# Nanobody substitutions against an E. coli EAL domain-containing protein

The surface this nanobody covered on its target, an EAL domain-containing protein from Escherichia coli, was largely nonpolar: a strand, a neighboring helix and adjoining loops, with charged residues along the border. The structures were modeled, so every binding effect below is a prediction, not a measurement.

Target sequence: MKHEFISTDRLSLALSNGEFEPYIQPIVSASDLRLLGVELLVRWHIPTGEIIPPAYFINHADSAGLLSPLTVKILNRTVDRLSEIKAMLPCDFRMAVNVTP

Starting nanobody: QVQLQESGGGLVQAGGSLRLSCTASGRTFSIYYMGWFRQAPGKEREFVATVEWSGGSTDYADSVKGRFTISRDNAKNTVYLQMNSLKPEDTAVYYCAALTLGGSIFEKAKIYWGQGTQVTVSS

Predicted starting complex, target first:
């Protein structure tokens, strides 16, 4: 975070406004570079254009009781998108969820 | 983004062979799979074959196993579909597809499609 304070009210508003977006990072085998799956991540897209990684807000969201509704929202959006691309995904494709403090 | 250009379609008699090519351009470093789908008139688009871009692992629809072979040339950003023992039911528009991953799921986890190339197998 820049020098600005993140309040519980600001996080709740961000959740209501859909400012948290799911991101994926490919997981590849170190030995043969094969794609094993993806890790699900979250980023906070501030209306001014700034993109904030979870290290700056996830502990506060957890303390505020917002972690569960945040996780559900990003999972639902992710499942919808993955269903659109599943035709090209291998049957053993896996997703690791990383929204914990 | 990623642009895909197919070539190699045409008219062939049953039992014959064709080789399709598809070249990717643009931001190709984010491609993790390439493959082929096909759509016959009045039918839904169906999966034909895929290849994993780095590891080379392949997968095929049951209807084409043993007759079709997908391969890749990473240096040319090109995927090929060798189609042997062609049947009239293989008649379709064949679409090249590329799957990208990474980053925002709304912008980066998607399938790109080519314009399609017609394959017609006459009896």
């Amino acid at each position: 975070m820049k020098h600005e304070f993140i309040s519980t009210d600001r996080l709740s508003l961000a959740l209501s406004n859909g400012e948290f977006e799911p991101y994926i990072q490919p997981i590849v085998s170190a030995s043969d570079l094969r794609l094993l799956g993806v890790e699900l991540l979250v980023r906070w897209h501030i209306p001014t254009g700034e993109i904030i990684p979870p290290a700056y807000f996830i502990n506060h969201a957890d303390s505020a009781g917002l972690l569960s509704p945040l996780t559900v929202k990003i999972l639902n959006r992710t499942v919808d998108r993955l269903s659109e691309i599943k035709a090209m995904l291998p049957c053993d494709f896996r997703m690791a969820v990383n929204v914990t403090p | 983004q990623v642009q895909l250009q197919e070539s190699g379609g045409g008219l062939v008699q049953a039992g014959g062979s064709l080789r399709l090519s598809c070249t990717a351009s643009g931001r190709t470093f984010s491609i993790y799979y390439m493959g082929w789908f096909r759509q016959a008139p009045g039918k839904e688009r169906e999966f034909v074959a895929t290849v994993e871009w780095s590891g080379g692992s392949t997968d095929y629809a049951d209807s084409v196993k043993g007759r079709f072979t997908i391969s890749r040339d990473n240096a040319k950003n090109t995927v090929y579909l060798q189609m042997n023992s062609l049947k009239p039911e293989d008649t379709a528009v064949y679409y090249c597809a590329a799957l990208t991953l990474g980053g925002s799921i709304f912008e980066k986890a998607k399938i790109y499609w080519g314009q399609g190339t017609q394959v017609t197998v006459s009896s």

Numbering is sequential along each chain and follows no antibody scheme. Initially, the binder's CDR3 ran along target P22 to I24 and reached across to the helix bearing R81, I85 and M88, while CDR1 and CDR2 sat near target L35. Each mutant was made from and compared with the parent, meaning the best design so far.

## Y33→W

Once Y33→W was introduced in CDR1, the nanobody became a much weaker predicted binder. The tyrosine had rested against target L35 and P90. The mutant could not be placed reliably, so poor accommodation of the larger indole is only a guess.

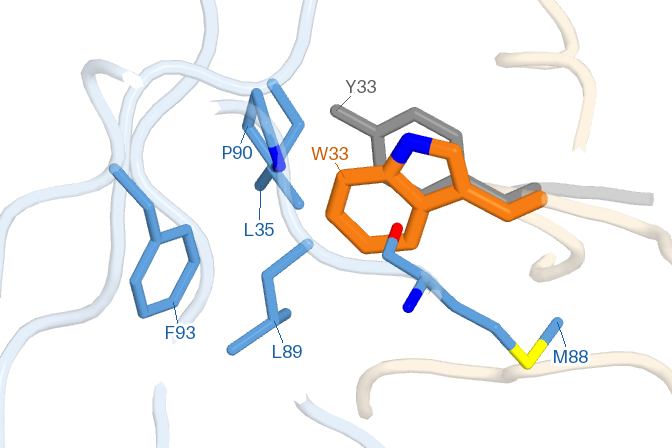
Y33→W near target L35, M88, L89, P90 and F93, with the old side chain gray, the new one orange and target residues blue. Dashes in these pictures mark polar contacts in a single prediction; the discussion ignores those that don't recur across predictions.

## G103→I

The CDR3 substitution G103→I was classified as strongly affinity-reducing in the predictions. The glycine had formed a backbone hydrogen bond with target I24, and the mutant had no dependable binding position. A branched side chain may have obstructed that close approach between backbones.

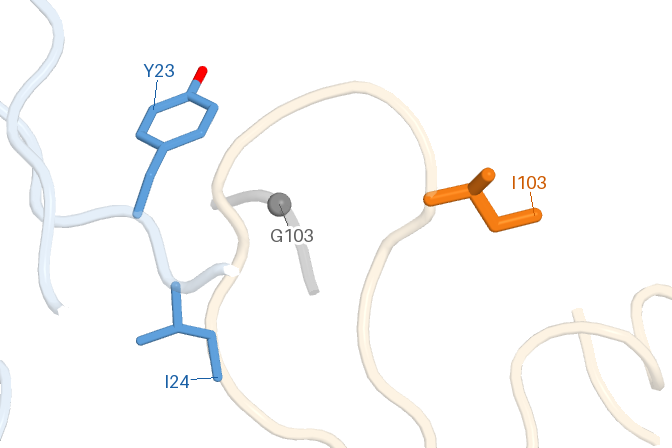
G103→I laid onto the parent's pose, beside target Y23 and I24.

## F106→R

Assessing F106→R in CDR3 suggested essentially unchanged binding. The phenylalanine had leaned on target P22 and R77. Arginine gave up that packing and formed a salt bridge with target E21, but also brought positive charge near R77, while the backbone hydrogen bond to R81 survived. Gains and losses plausibly canceled, and the parent was retained.

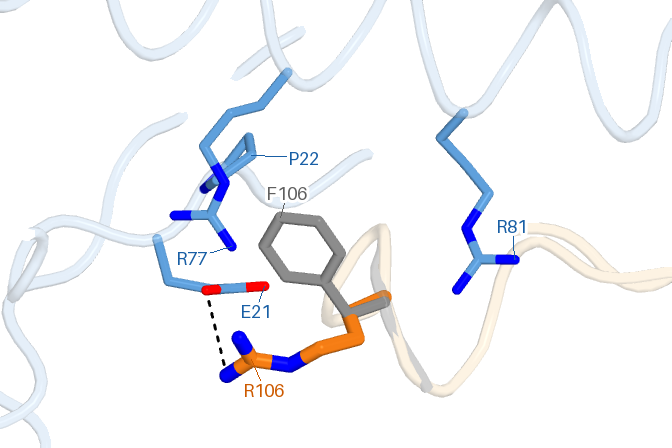
F106→R with target E21, P22, R77 and R81.

## G103→W

The G103→W variant was predicted to leave the nanobody far less able to bind. No trustworthy complex emerged. As with isoleucine, added bulk may have been incompatible with the glycine's backbone pairing to target I24.

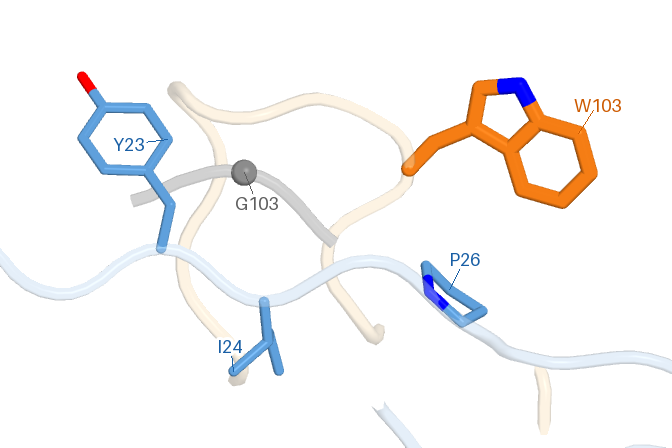
G103→W laid onto the parent's pose, near target Y23, I24 and P26.

## Y32→W

The Y32→W form gripped the target less tightly, according to the prediction. This CDR1 tyrosine had lain against target P26 and L35. Tryptophan is also aromatic, but its wider ring may have fitted that surface poorly; the mutant's placement was too uncertain to tell.

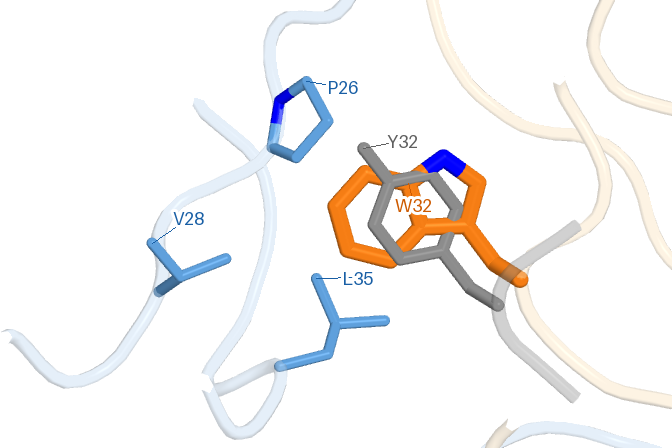
Y32→W with target P26, V28 and L35.

## I105→F

With I105→F in CDR3, the nanobody became a much tighter predicted binder. Isoleucine had touched target P22, T78 and R81. Phenylalanine kept those contacts and the backbone hydrogen bond to P22, and also reached Y23, I24, L40 and L82. The ring apparently filled a hydrophobic pocket between strands and helix that isoleucine had only partly occupied.

Nearby, binder Y33 gained target L89, binder A109 gained target I24, and binder L101 exchanged target I24 for V38. Hydrogen bonds from binder S104 to target E21 and from the backbone of position 105 to target R81 disappeared, but the extra packing seemed to outweigh them. This mutant became the parent.

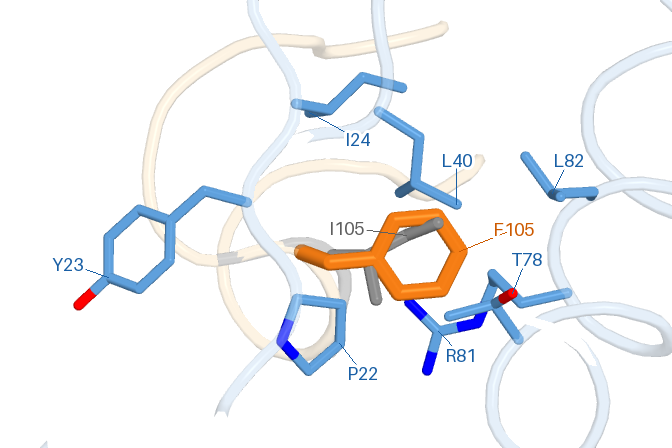
I105→F among target P22, Y23, I24, L40, T78, R81 and L82.

## A109→L

The predictions classed A109→L, also in CDR3, as sharply affinity-reducing. Alanine had touched target I24 while its backbone hydrogen-bonded to R81. The leucine mutant did not settle into a reliable pose, perhaps because there was room for little more than a methyl group.

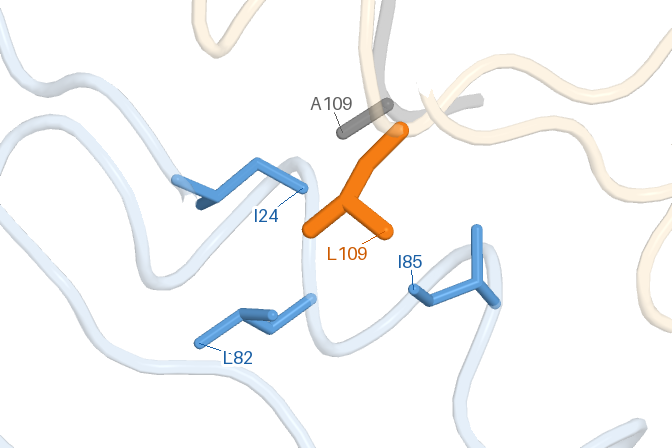
A109→L near target I24, L82 and I85.

## G103→A

Evaluating G103→A suggested far poorer binding. Even this small addition left the complex uncertain, where glycine had paired with the backbone of target I24. Taken with isoleucine and tryptophan, it implied that the position either lacked space for any side chain or needed a backbone conformation that favors glycine.

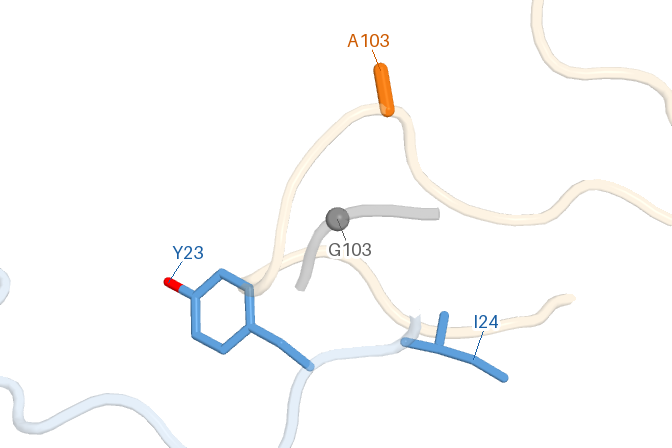
G103→A laid onto the parent's pose, beside target Y23 and I24.

## K108→N

The K108→N variant was expected to leave the nanobody better able to bind. Neither lysine nor asparagine at this CDR3 position touched the target consistently, so contacts did not explain the gain. An effect on loop shape or overall charge was possible. The mutant became the parent, carrying both F105 and N108.

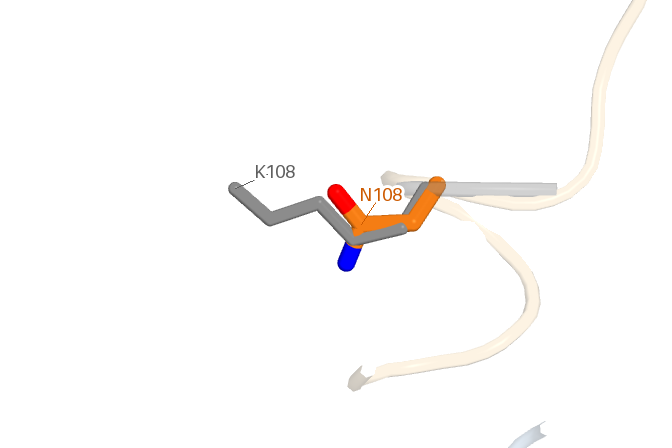
K108→N, with no target residue close enough to be drawn.

## L99→G

The L99→G form was predicted to hold the target far less tightly. This CDR3 leucine had nestled against target I85, M88 and L89, whereas glycine only grazed M88. Binder T50, which touched M88 in the parent, also lost that contact. Removing the side chain probably left a hydrophobic patch uncovered.

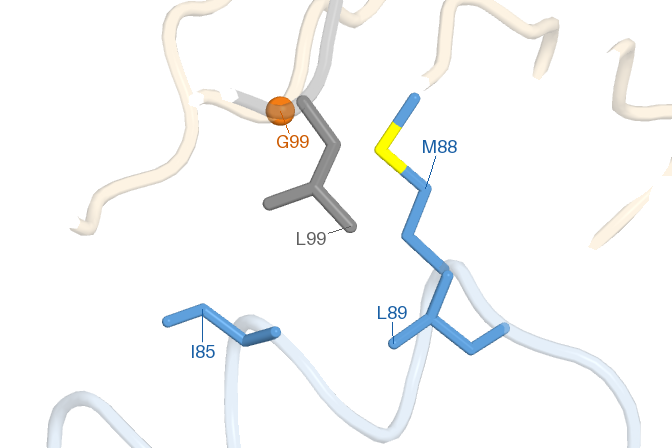
L99→G with target I85, M88 and L89.

## L99→V

Once L99→V was in place, the modeled binding became much weaker. Valine still met target I85 and M88 but fell short of L89, and binder F105 lost target Y23. Binder Y33 gained target F93 and binder T50 hydrogen-bonded to the backbone of target M88, without making up the difference. Together with glycine, this suggested that leucine's reach mattered as well as its hydrophobicity.

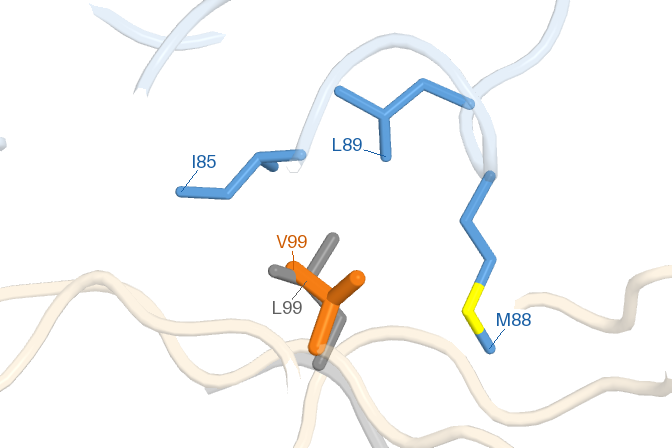
L99→V with target I85, M88 and L89.

## F105→I

The reversion F105→I was classified as strongly affinity-reducing in the modeling. Isoleucine kept target P22, T78 and R81 but gave up Y23, I24, L40 and L82. The neighboring contacts gained with phenylalanine vanished too, and the hydrogen bond from binder S104 to target E21 returned. The ring's predicted advantage therefore held with N108 present.

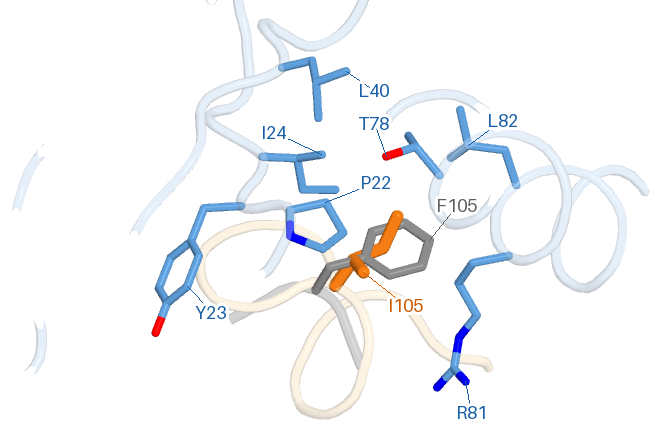
F105→I among target P22, Y23, I24, L40, T78, R81 and L82.

## Y33→W with F105 and N108

Assessing Y33→W in this parent suggested much poorer binding. This time there was a pose to inspect: tryptophan kept the tyrosine's contacts with target L35, L89 and P90 and added F93, while binder framework residue F37 lost target A87. The larger ring may have nudged the nanobody out of position, so touching more of the target did not mean fitting it better.

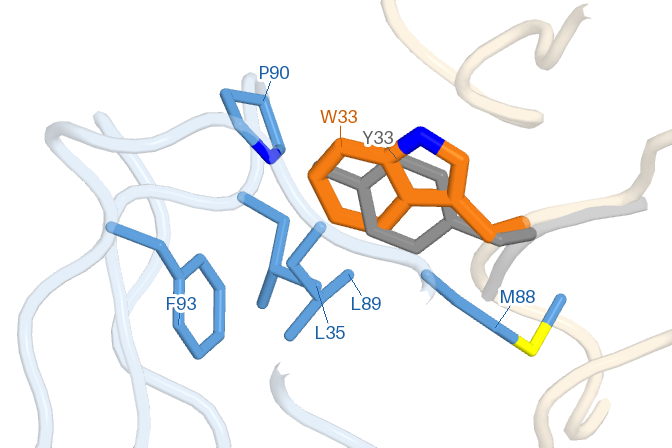
Y33→W with target L35, M88, L89, P90 and F93.

## T50→L

The T50→L variant in CDR2 was predicted to leave the nanobody much less able to bind. Threonine had touched target M88, and leucine reached both M88 and P90. However, binder F37 lost target A87 and binder F105 lost target Y23. The longer side chain may have acted as a wedge, disturbing packing elsewhere.

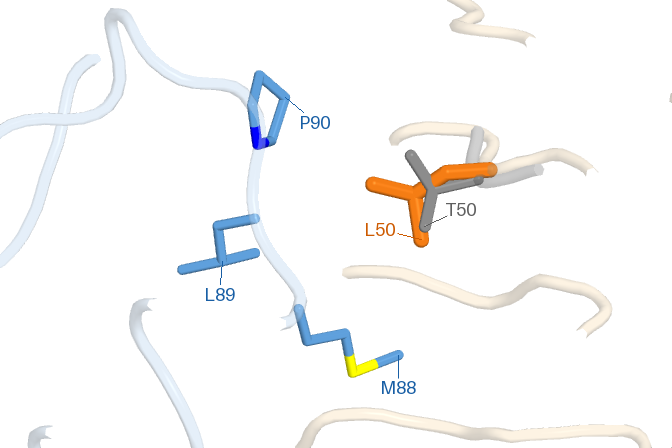
T50→L near target M88, L89 and P90.

## E52→D

The E52→D form gripped the target about as tightly as the parent in the predictions. Like the CDR2 glutamate it replaced, aspartate touched target R34 and hydrogen-bonded to the backbone of L35. It no longer packed against target L35, although binder L101 picked up that contact. Either acid seemed adequate, and E52 was retained.

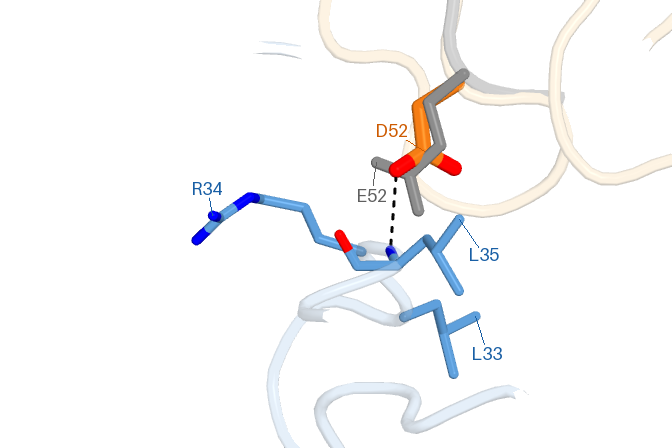
E52→D with target L33, R34 and L35.

## S104→F

With S104→F in CDR3, the nanobody became a far weaker predicted binder. Both side chains touched target Y23, but the backbone pairing shifted. The hydrogen bond to target I24 passed from binder G103 to F104, and that to target P22 passed from binder F105 to F106. Binder F106 also gained packing against target I24 and R81, while binder T50 lost target M88. The loop had apparently slipped by one residue into a less favorable register.

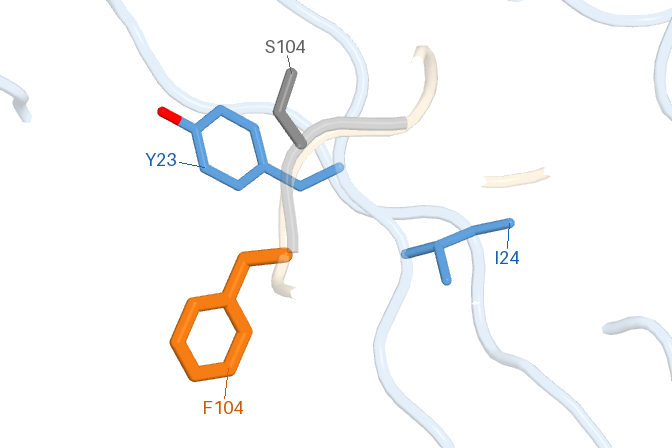
S104→F beside target Y23 and I24, with the parent laid onto the new pose.

## The resulting design

The best design carried I105→F and K108→N. It had a confidently modeled interface and was predicted to bind far better than the starting nanobody.

Final sequence: QVQLQESGGGLVQAGGSLRLSCTASGRTFSIYYMGWFRQAPGKEREFVATVEWSGGSTDYADSVKGRFTISRDNAKNTVYLQMNSLKPEDTAVYYCAALTLGGSFFENAKIYWGQGTQVTVSS

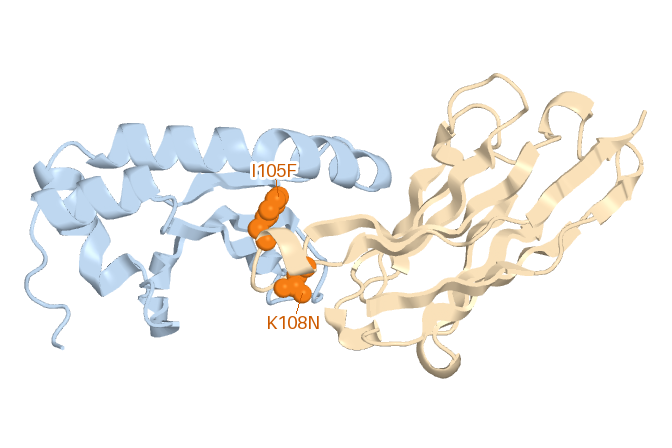
The whole final complex, with the target pale blue, the binder pale orange and the side chains that differ from the start as orange spheres.

## What this target wanted from a binder

The predictions favored a CDR3 paired with the target's backbone, through binder G103 to target I24 and binder F105 to target P22. Phenylalanine at 105 anchored the loop in the pocket lined by target I24, L40, T78 and L82. Binder L99 needed its length to cover target I85, M88 and L89, and the tyrosines at binder positions 32 and 33 suited the surface around target L35.

The binder's edges were more tolerant, accepting phenylalanine or arginine at 106 and either acid at 52. Asparagine was preferred to lysine at 108, for reasons the contacts did not reveal.

The changes disfavored in the models were any of the side chains tried at binder position 103, shorter residues at 99, tryptophan at 32 or 33, and the bulkier replacements for T50, S104 and A109. Added hydrophobic bulk helped only at 105, where a pocket appeared ready to receive it.